The target is a DUF4440 domain-containing protein from Actinomycetes.

Target sequence: MKMLDTLTEVLDAWKSAVDAHDPERVAEQFTEDAIFQGLHPYSVGRDGVAAYYGSQPRGMTADYRIVETRRLAEDVLLGHADVDFGFTDRPTLPVHLSVVVRRDGDRWLIAHYQVSRL

Starting minibinder sequence: QFGFDYPAMSDKDQKLLVKSERKQNPRRKLSPEAKKVFAQIEKEEAKLPGASPEEKKKIKEKLSDLFNEYYSYLPQ

All structures and binding outcomes described here are computed predictions, not measurements.

The first design carries the binder substitutions Phe4Tyr, Gln24Phe and Arg27Trp, and the predicted verdict is a severely impaired binder. Originally, Phe4 rests on target Ser55, while Gln24 and Arg27 in the first helix hydrogen-bond to target Val44 and Tyr42, respectively. Bulky aromatics may fit this target loop poorly, but the variant has no reliable pose in which to check this.

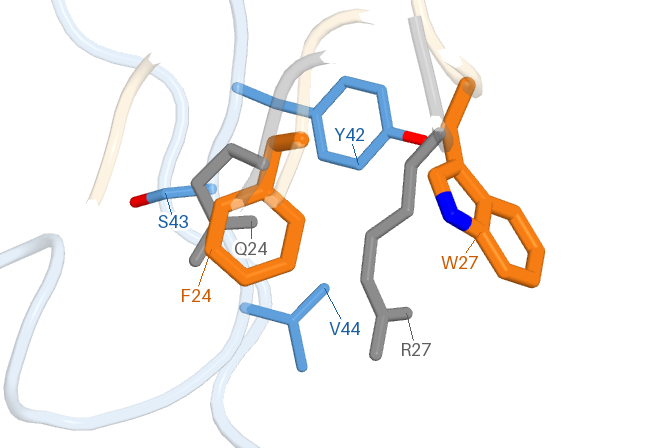
Gln24Phe and Arg27Trp near target Tyr42, Ser43 and Val44, with old side chains gray, new ones orange and target residues blue. These views use one predicted model apiece and draw its polar contacts as dashes; only those that persist from model to model count as bonds in the text.

Met9Thr, Gln24His and Tyr71Lys are made together, and predicted binding declines steeply. In the starting binder, Met9 contacts target Ser55, Gln24 bonds to the target Val44 backbone, and Tyr71 lies against target His40 and Pro41. The variant cannot be placed with confidence, and the three effects are inseparable.

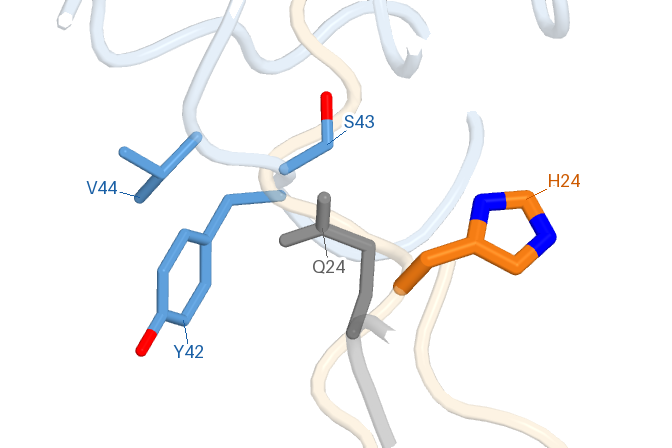
Gln24His, overlaid on the earlier pose, with target Tyr42, Ser43 and Val44.

The computed outcome of Met9Arg alone is a large loss of binding. A charged group replaces the nonpolar loop side chain that meets target Ser55, and no dependable pose remains, suggesting that arginine suits this contact poorly.

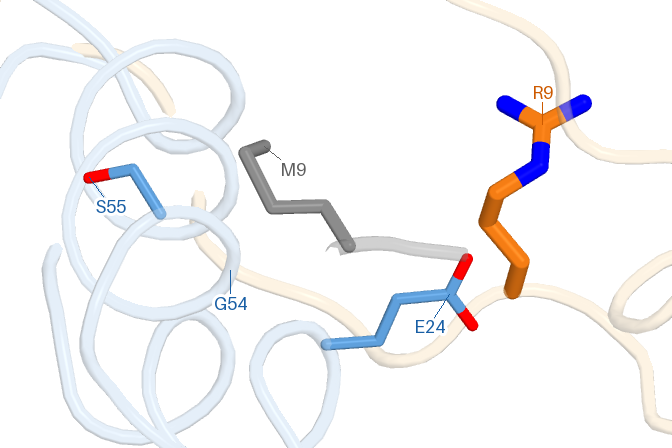
Met9Arg, overlaid on the earlier pose, with target Glu24, Gly54 and Ser55.

In the model, Phe2Ile, Gly3Arg and Asp13Gln appear to leave the binder much worse at binding. Beforehand, Phe2 sits among target Leu39, Gln56, Phe87 and Leu93, Gly3 grazes target Arg90, and Asp13 meets target Gly54. Loss of the ring or repulsion from that arginine could contribute, although the new geometry is uncertain.

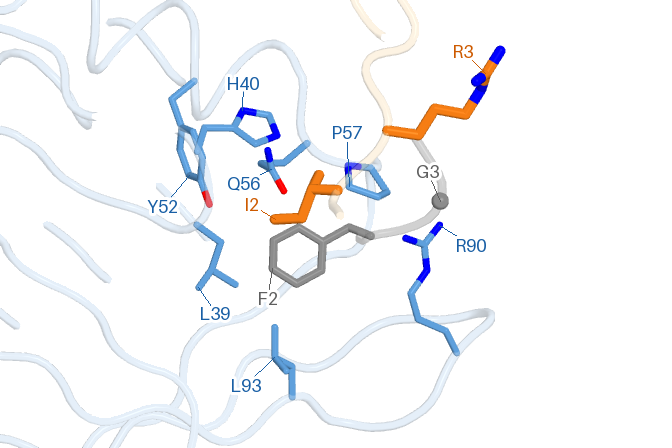
Phe2Ile and Gly3Arg with target Leu39, Gln56, Arg90 and Leu93.

The Leu74Phe variant is expected to bind far more tightly than the starting binder. Both side chains at this loop position contact target Pro41, but an aromatic face plausibly stacks better on the proline ring. Binder Tyr71 also gains a hydrogen bond to target His40. This design becomes the parent sequence on which substitutions are made.

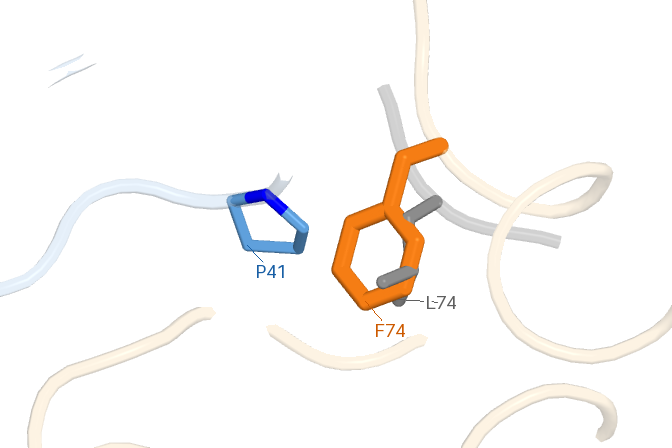
Leu74Phe with target Pro41.

For Gly3Gln, Met9Asn and Leu17Val, the net prediction is much poorer binding. Binder Gly3 lies at the edge of target Arg90, and Met9 and Leu17 both contact target Ser55. Shortening these two side chains may remove support, but the variant yields no trustworthy pose.

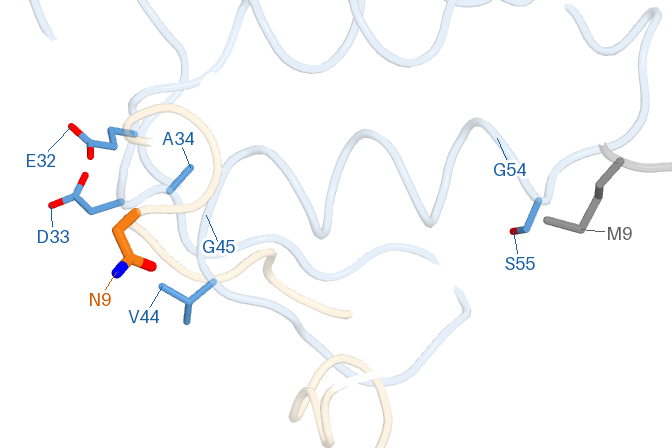
Met9Asn, overlaid on the earlier pose, with target residues including Gly54 and Ser55.

The predicted verdict on Phe2Asp is a greatly impaired binder. In the current parent sequence, Phe2 only brushes target Arg90, so its contacts do not explain why a convincing pose is lost. A carboxylate may be unsuitable near the largely nonpolar patch that the ring occupies in the starting complex.

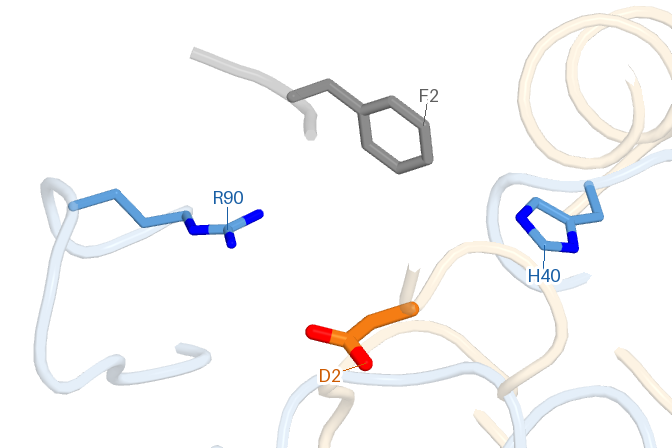
Phe2Asp, overlaid on the earlier pose, with target His40 and Arg90.

Leu17Met, Arg27Lys and Arg28Asp are introduced, and modelled binding falls sharply. In the parent sequence, Leu17 meets target Ser55, Arg27 lies on target Val44, and Arg28 hydrogen-bonds to the backbone of target Pro41 and Tyr42. An aspartate side chain cannot donate such bonds, which is one possible cause, though the variant's placement is unresolved.

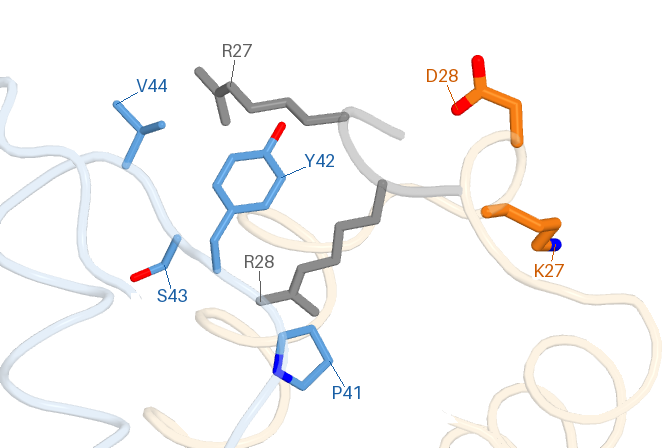
Arg28Asp and Arg27Lys, overlaid on the earlier pose, with target Pro41 through Val44.

The outcome of Gly3Ile, Pro7Leu and Gln24Asn is a large predicted gain in binding. Whereas Gly3 scarcely reaches the target, Ile3 nestles against target Gln56, Pro57, Phe87 and Arg90, and its backbone hydrogen-bonds to target His40 and Gln56. Binder Phe2 now meets target His40 and Pro41, and binder Asp5 pairs backbone to backbone with target Ser55. Asn24 keeps the bond to the target Val44 backbone and adds packing there, while Leu7, like the proline, makes no lasting contact.

Binder Asp13 leaves target Gly54, and binder Leu16 leaves target Ala50 and Ala51. Burial of the isoleucine plausibly helps offset this, although its contribution is not isolated. All three substitutions join Leu74Phe in the parent sequence.

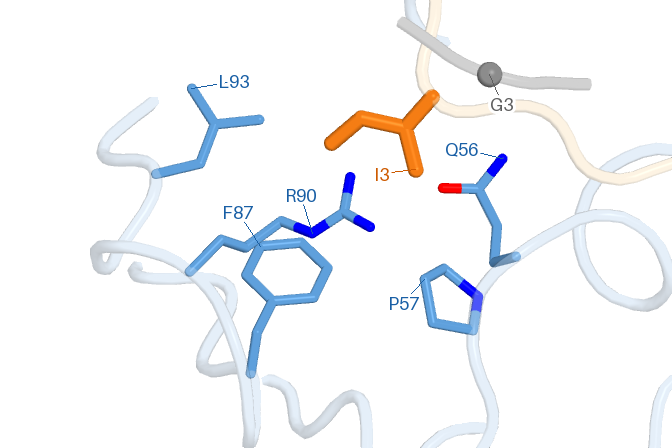
Gly3Ile, with the old binder overlaid on the new pose, beside target Gln56, Pro57, Phe87 and Arg90.

As modelled, Phe4Val, Lys23Gly and Arg28Asn leave the binder far worse at binding. Val4 retains target Ser55 but loses the ring's contact with target His40, and Gly23 gives up a marginal contact with target Val44. Asn28 touches target Pro41 without the arginine's bond to the target Tyr42 backbone. The shorter side chains seem to lack the necessary reach, and glycine may also loosen the helix.

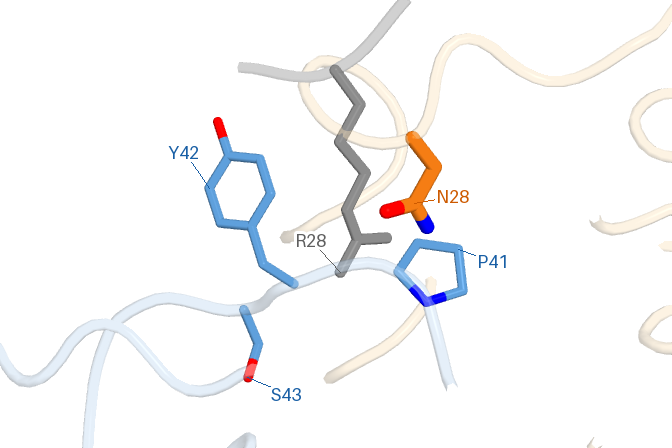
Arg28Asn with target Pro41, Tyr42 and Ser43.

The design with Ile3Gln, Asp5His and Lys23Trp is expected to bind much less tightly than the parent sequence. Gln3 keeps a backbone bond to target Gln56 but loses the isoleucine's packing and its bond to target His40. His5 preserves the pairing with target Ser55 and adds target Pro57, while Trp23, like lysine, only skims target Val44. Lost nonpolar packing at position 3 is a likely contributor.

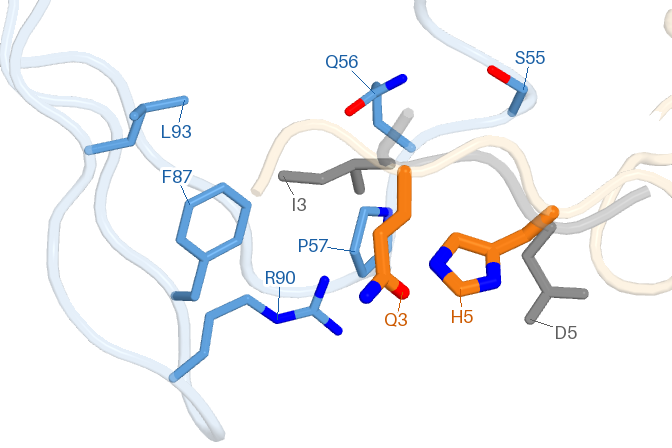
Ile3Gln and Asp5His with target Ser55, Gln56, Pro57 and Phe87.

Taken together, Phe4His, Asp13Arg and Tyr71Glu give far poorer predicted binding. In the parent sequence, Phe4 contacts target His40 and Ser55, Asp13 meets target Pro23, and Tyr71 covers target Pro41. More polar replacements for the two aromatics may weaken this packing, but no credible complex emerges.

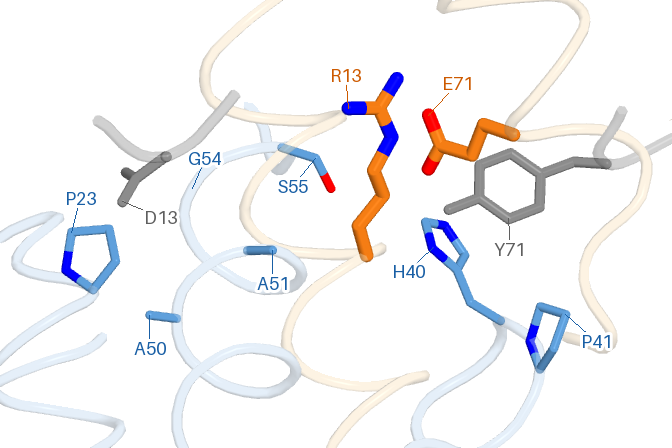
Asp13Arg and Tyr71Glu, overlaid on the earlier pose, with target Pro23, His40 and Pro41.

For Met9Trp, Lys12Tyr and Lys23Leu, the computed verdict is a strongly impaired binder. Binder Met9 fits against target Ala51, Gly54 and Ser55, Lys12 forms a salt bridge with target Glu24, and Lys23 is peripheral. Tyrosine cannot supply the charge, and tryptophan may crowd the target helix, although the variant's pose is too uncertain to tell.

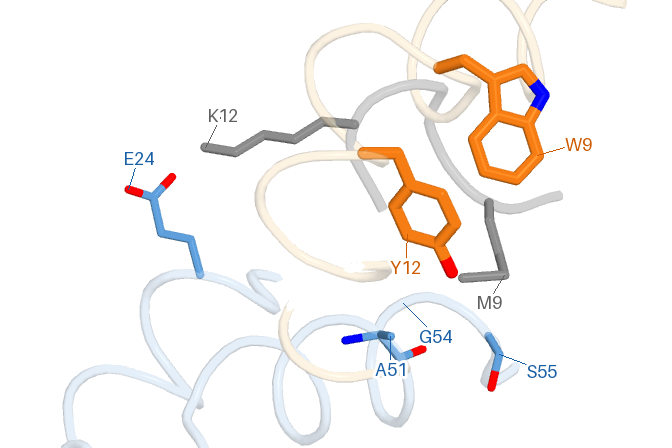
Met9Trp and Lys12Tyr, overlaid on the earlier pose, with target Glu24, Ala51, Gly54 and Ser55.

The single substitution Arg27Ala is made, and predicted binding declines. Arginine lies along target Val44 and bonds through its backbone to target Tyr42, whereas alanine holds no stable contact. Neighboring binder Arg28 also releases target Tyr42, and a new bond to that residue from binder Lys29 apparently fails to compensate. The long side chain may help seat this end of the helix.

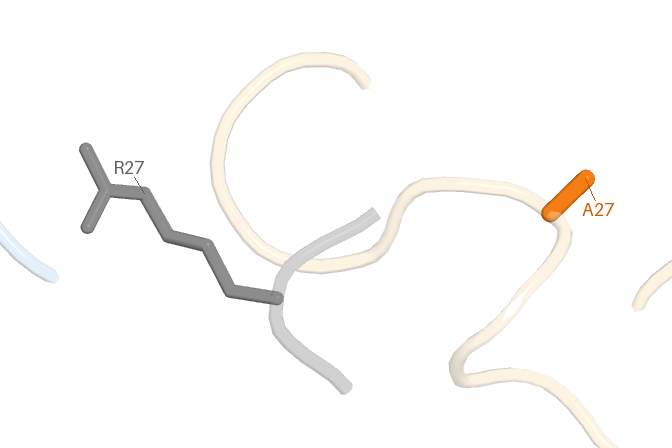
Arg27Ala, with the old binder overlaid on the new pose and no target residue close enough to draw.

The modelled outcome of Gln14Ile, Asn24Gln and Phe74Tyr is a large loss of binding. Position 14 stays off the interface, Gln24 keeps the hydrogen bond to target Val44 but not the packing, and Tyr74 still meets target Pro41. Elsewhere, binder Phe2 leaves target Leu39, His40 and Pro41. The modest changes at the substituted positions do not by themselves explain so large a loss.

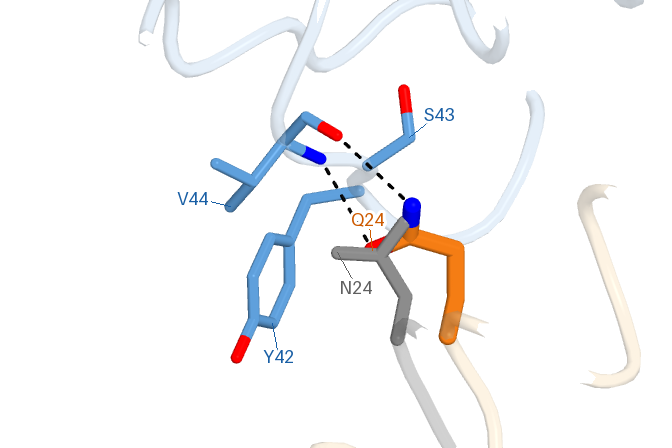
Asn24Gln with target Tyr42, Ser43 and Val44.

In the model, Phe2Thr, Ile3Gln and Asn24Tyr appear to make binding much worse. Thr2 loses the ring's packing on target Leu39, His40 and Pro41, and Gln3 retains packing only with target Phe87. Tyr24 adds a hydrogen bond to target Asp47, but the pose shifts and binder Asp5 unpairs from target Ser55. The added bond seems insufficient to make up for a disrupted N-terminal loop.

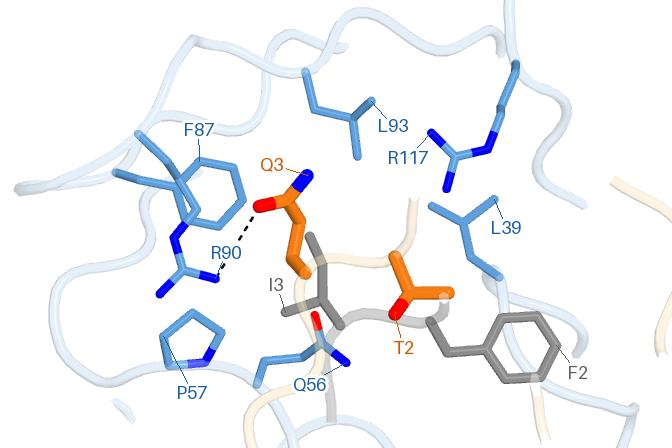
Ile3Gln and Phe2Thr with target Leu39, Phe87, Arg90 and Arg117.

The Phe2Ile, Ile3Gly and Asp13Phe design is predicted to bind far less tightly than the parent sequence. Ile2 moves to target Gln56 and Leu93, while Gly3 retains only a faint contact with target Gln56. Phe13 extends beyond target Pro23 to Glu24, Ala50 and Gly54, suggesting that broader helix contact cannot replace the packing at positions 2 and 3.

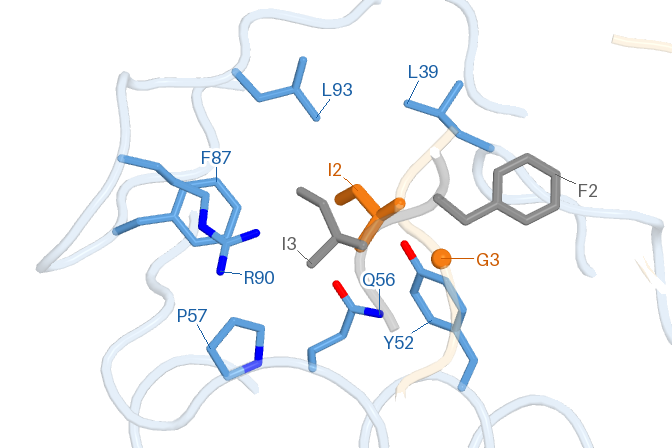
Ile3Gly and Phe2Ile with target Leu39, Gln56, Phe87 and Leu93.

The net result of Asn24Gln alone is poorer predicted binding. Glutamine still touches target Ser43 and Val44, but here loses the hydrogen bond to the valine's backbone. Binder Ser20 and Arg27 also lose their bonds to target Gly48 and Tyr42. Because glutamine makes the Val44 bond in other designs, asparagine's advantage may lie in how its shorter side chain lets the surrounding helix settle.

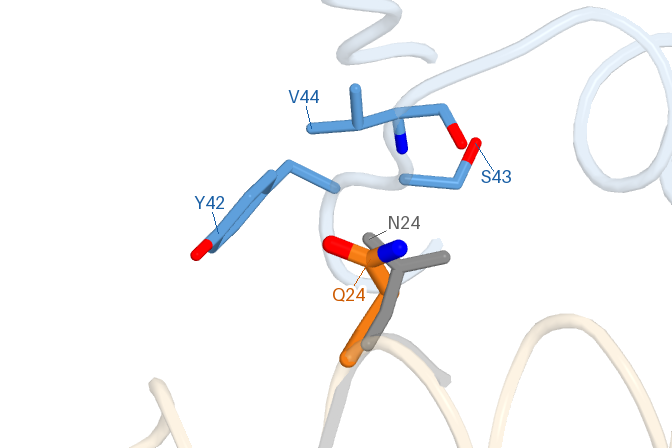
Asn24Gln beside target Tyr42, Ser43 and Val44.

The predicted verdict on Arg28Ile is an impaired binder. Isoleucine preserves packing against target Tyr42, but its side chain cannot hydrogen-bond to that residue's backbone, suggesting that packing alone is inadequate here. Binder Ile3 and Phe4 also lose contacts with target His40, and the salt bridge from binder Lys12 to target Glu24 breaks.

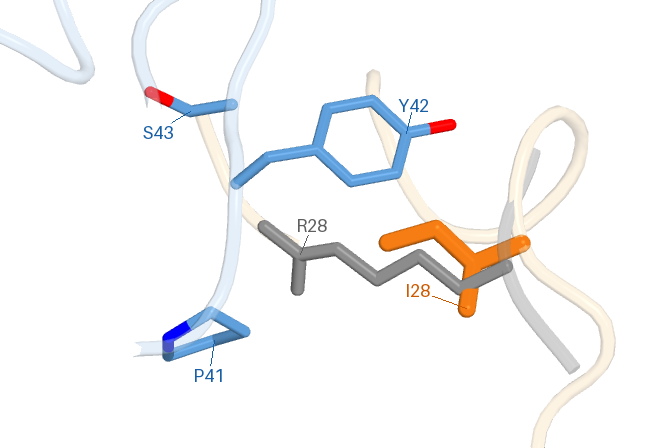
Arg28Ile with target Pro41, Tyr42 and Ser43.

The best design overall carries Gly3Ile, Pro7Leu, Gln24Asn and Leu74Phe. It has a confidently modelled interface and is predicted to bind far better than the starting binder.

Its sequence is: QFIFDYLAMSDKDQKLLVKSERKNNPRRKLSPEAKKVFAQIEKEEAKLPGASPEEKKKIKEKLSDLFNEYYSYFPQ

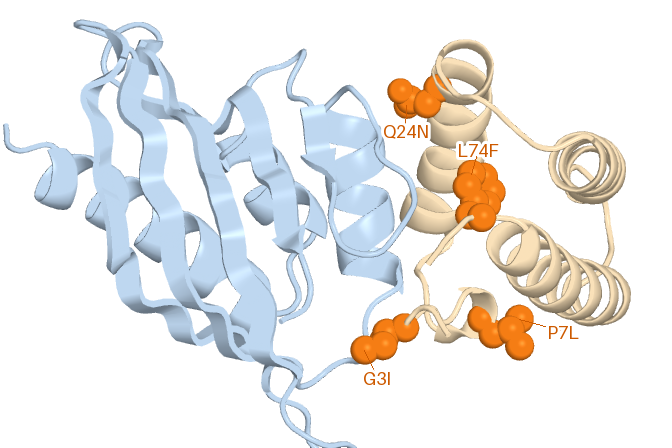
The whole final complex, with the target pale blue, the binder pale orange and side chains that differ from the start as orange spheres.

The predictions favor a binder with a hydrophobic N-terminal loop: Phe2 against target Leu39, His40 and Pro41, Ile3 against target Gln56, Pro57, Phe87 and Arg90, and Phe4 against target His40 and Ser55, secured by backbone hydrogen bonds. Most evidence for this loop comes from combined substitutions. Along the target loop from Pro41 to Val44, single substitutions support a phenyl ring at binder position 74, the short amide of Asn24, and long arginines at positions 27 and 28. Binder Met9 and Tyr71 add packing and Lys12 pairs with target Glu24, although the latter two are never tested alone.

The predictions disfavor small or polar replacements at binder positions 2 to 4, arginine at position 9, a longer amide at 24, truncation at 27 and loss of the hydrogen-bond donor at 28. Designs that add contacts elsewhere while giving up these interactions are computed to bind less well.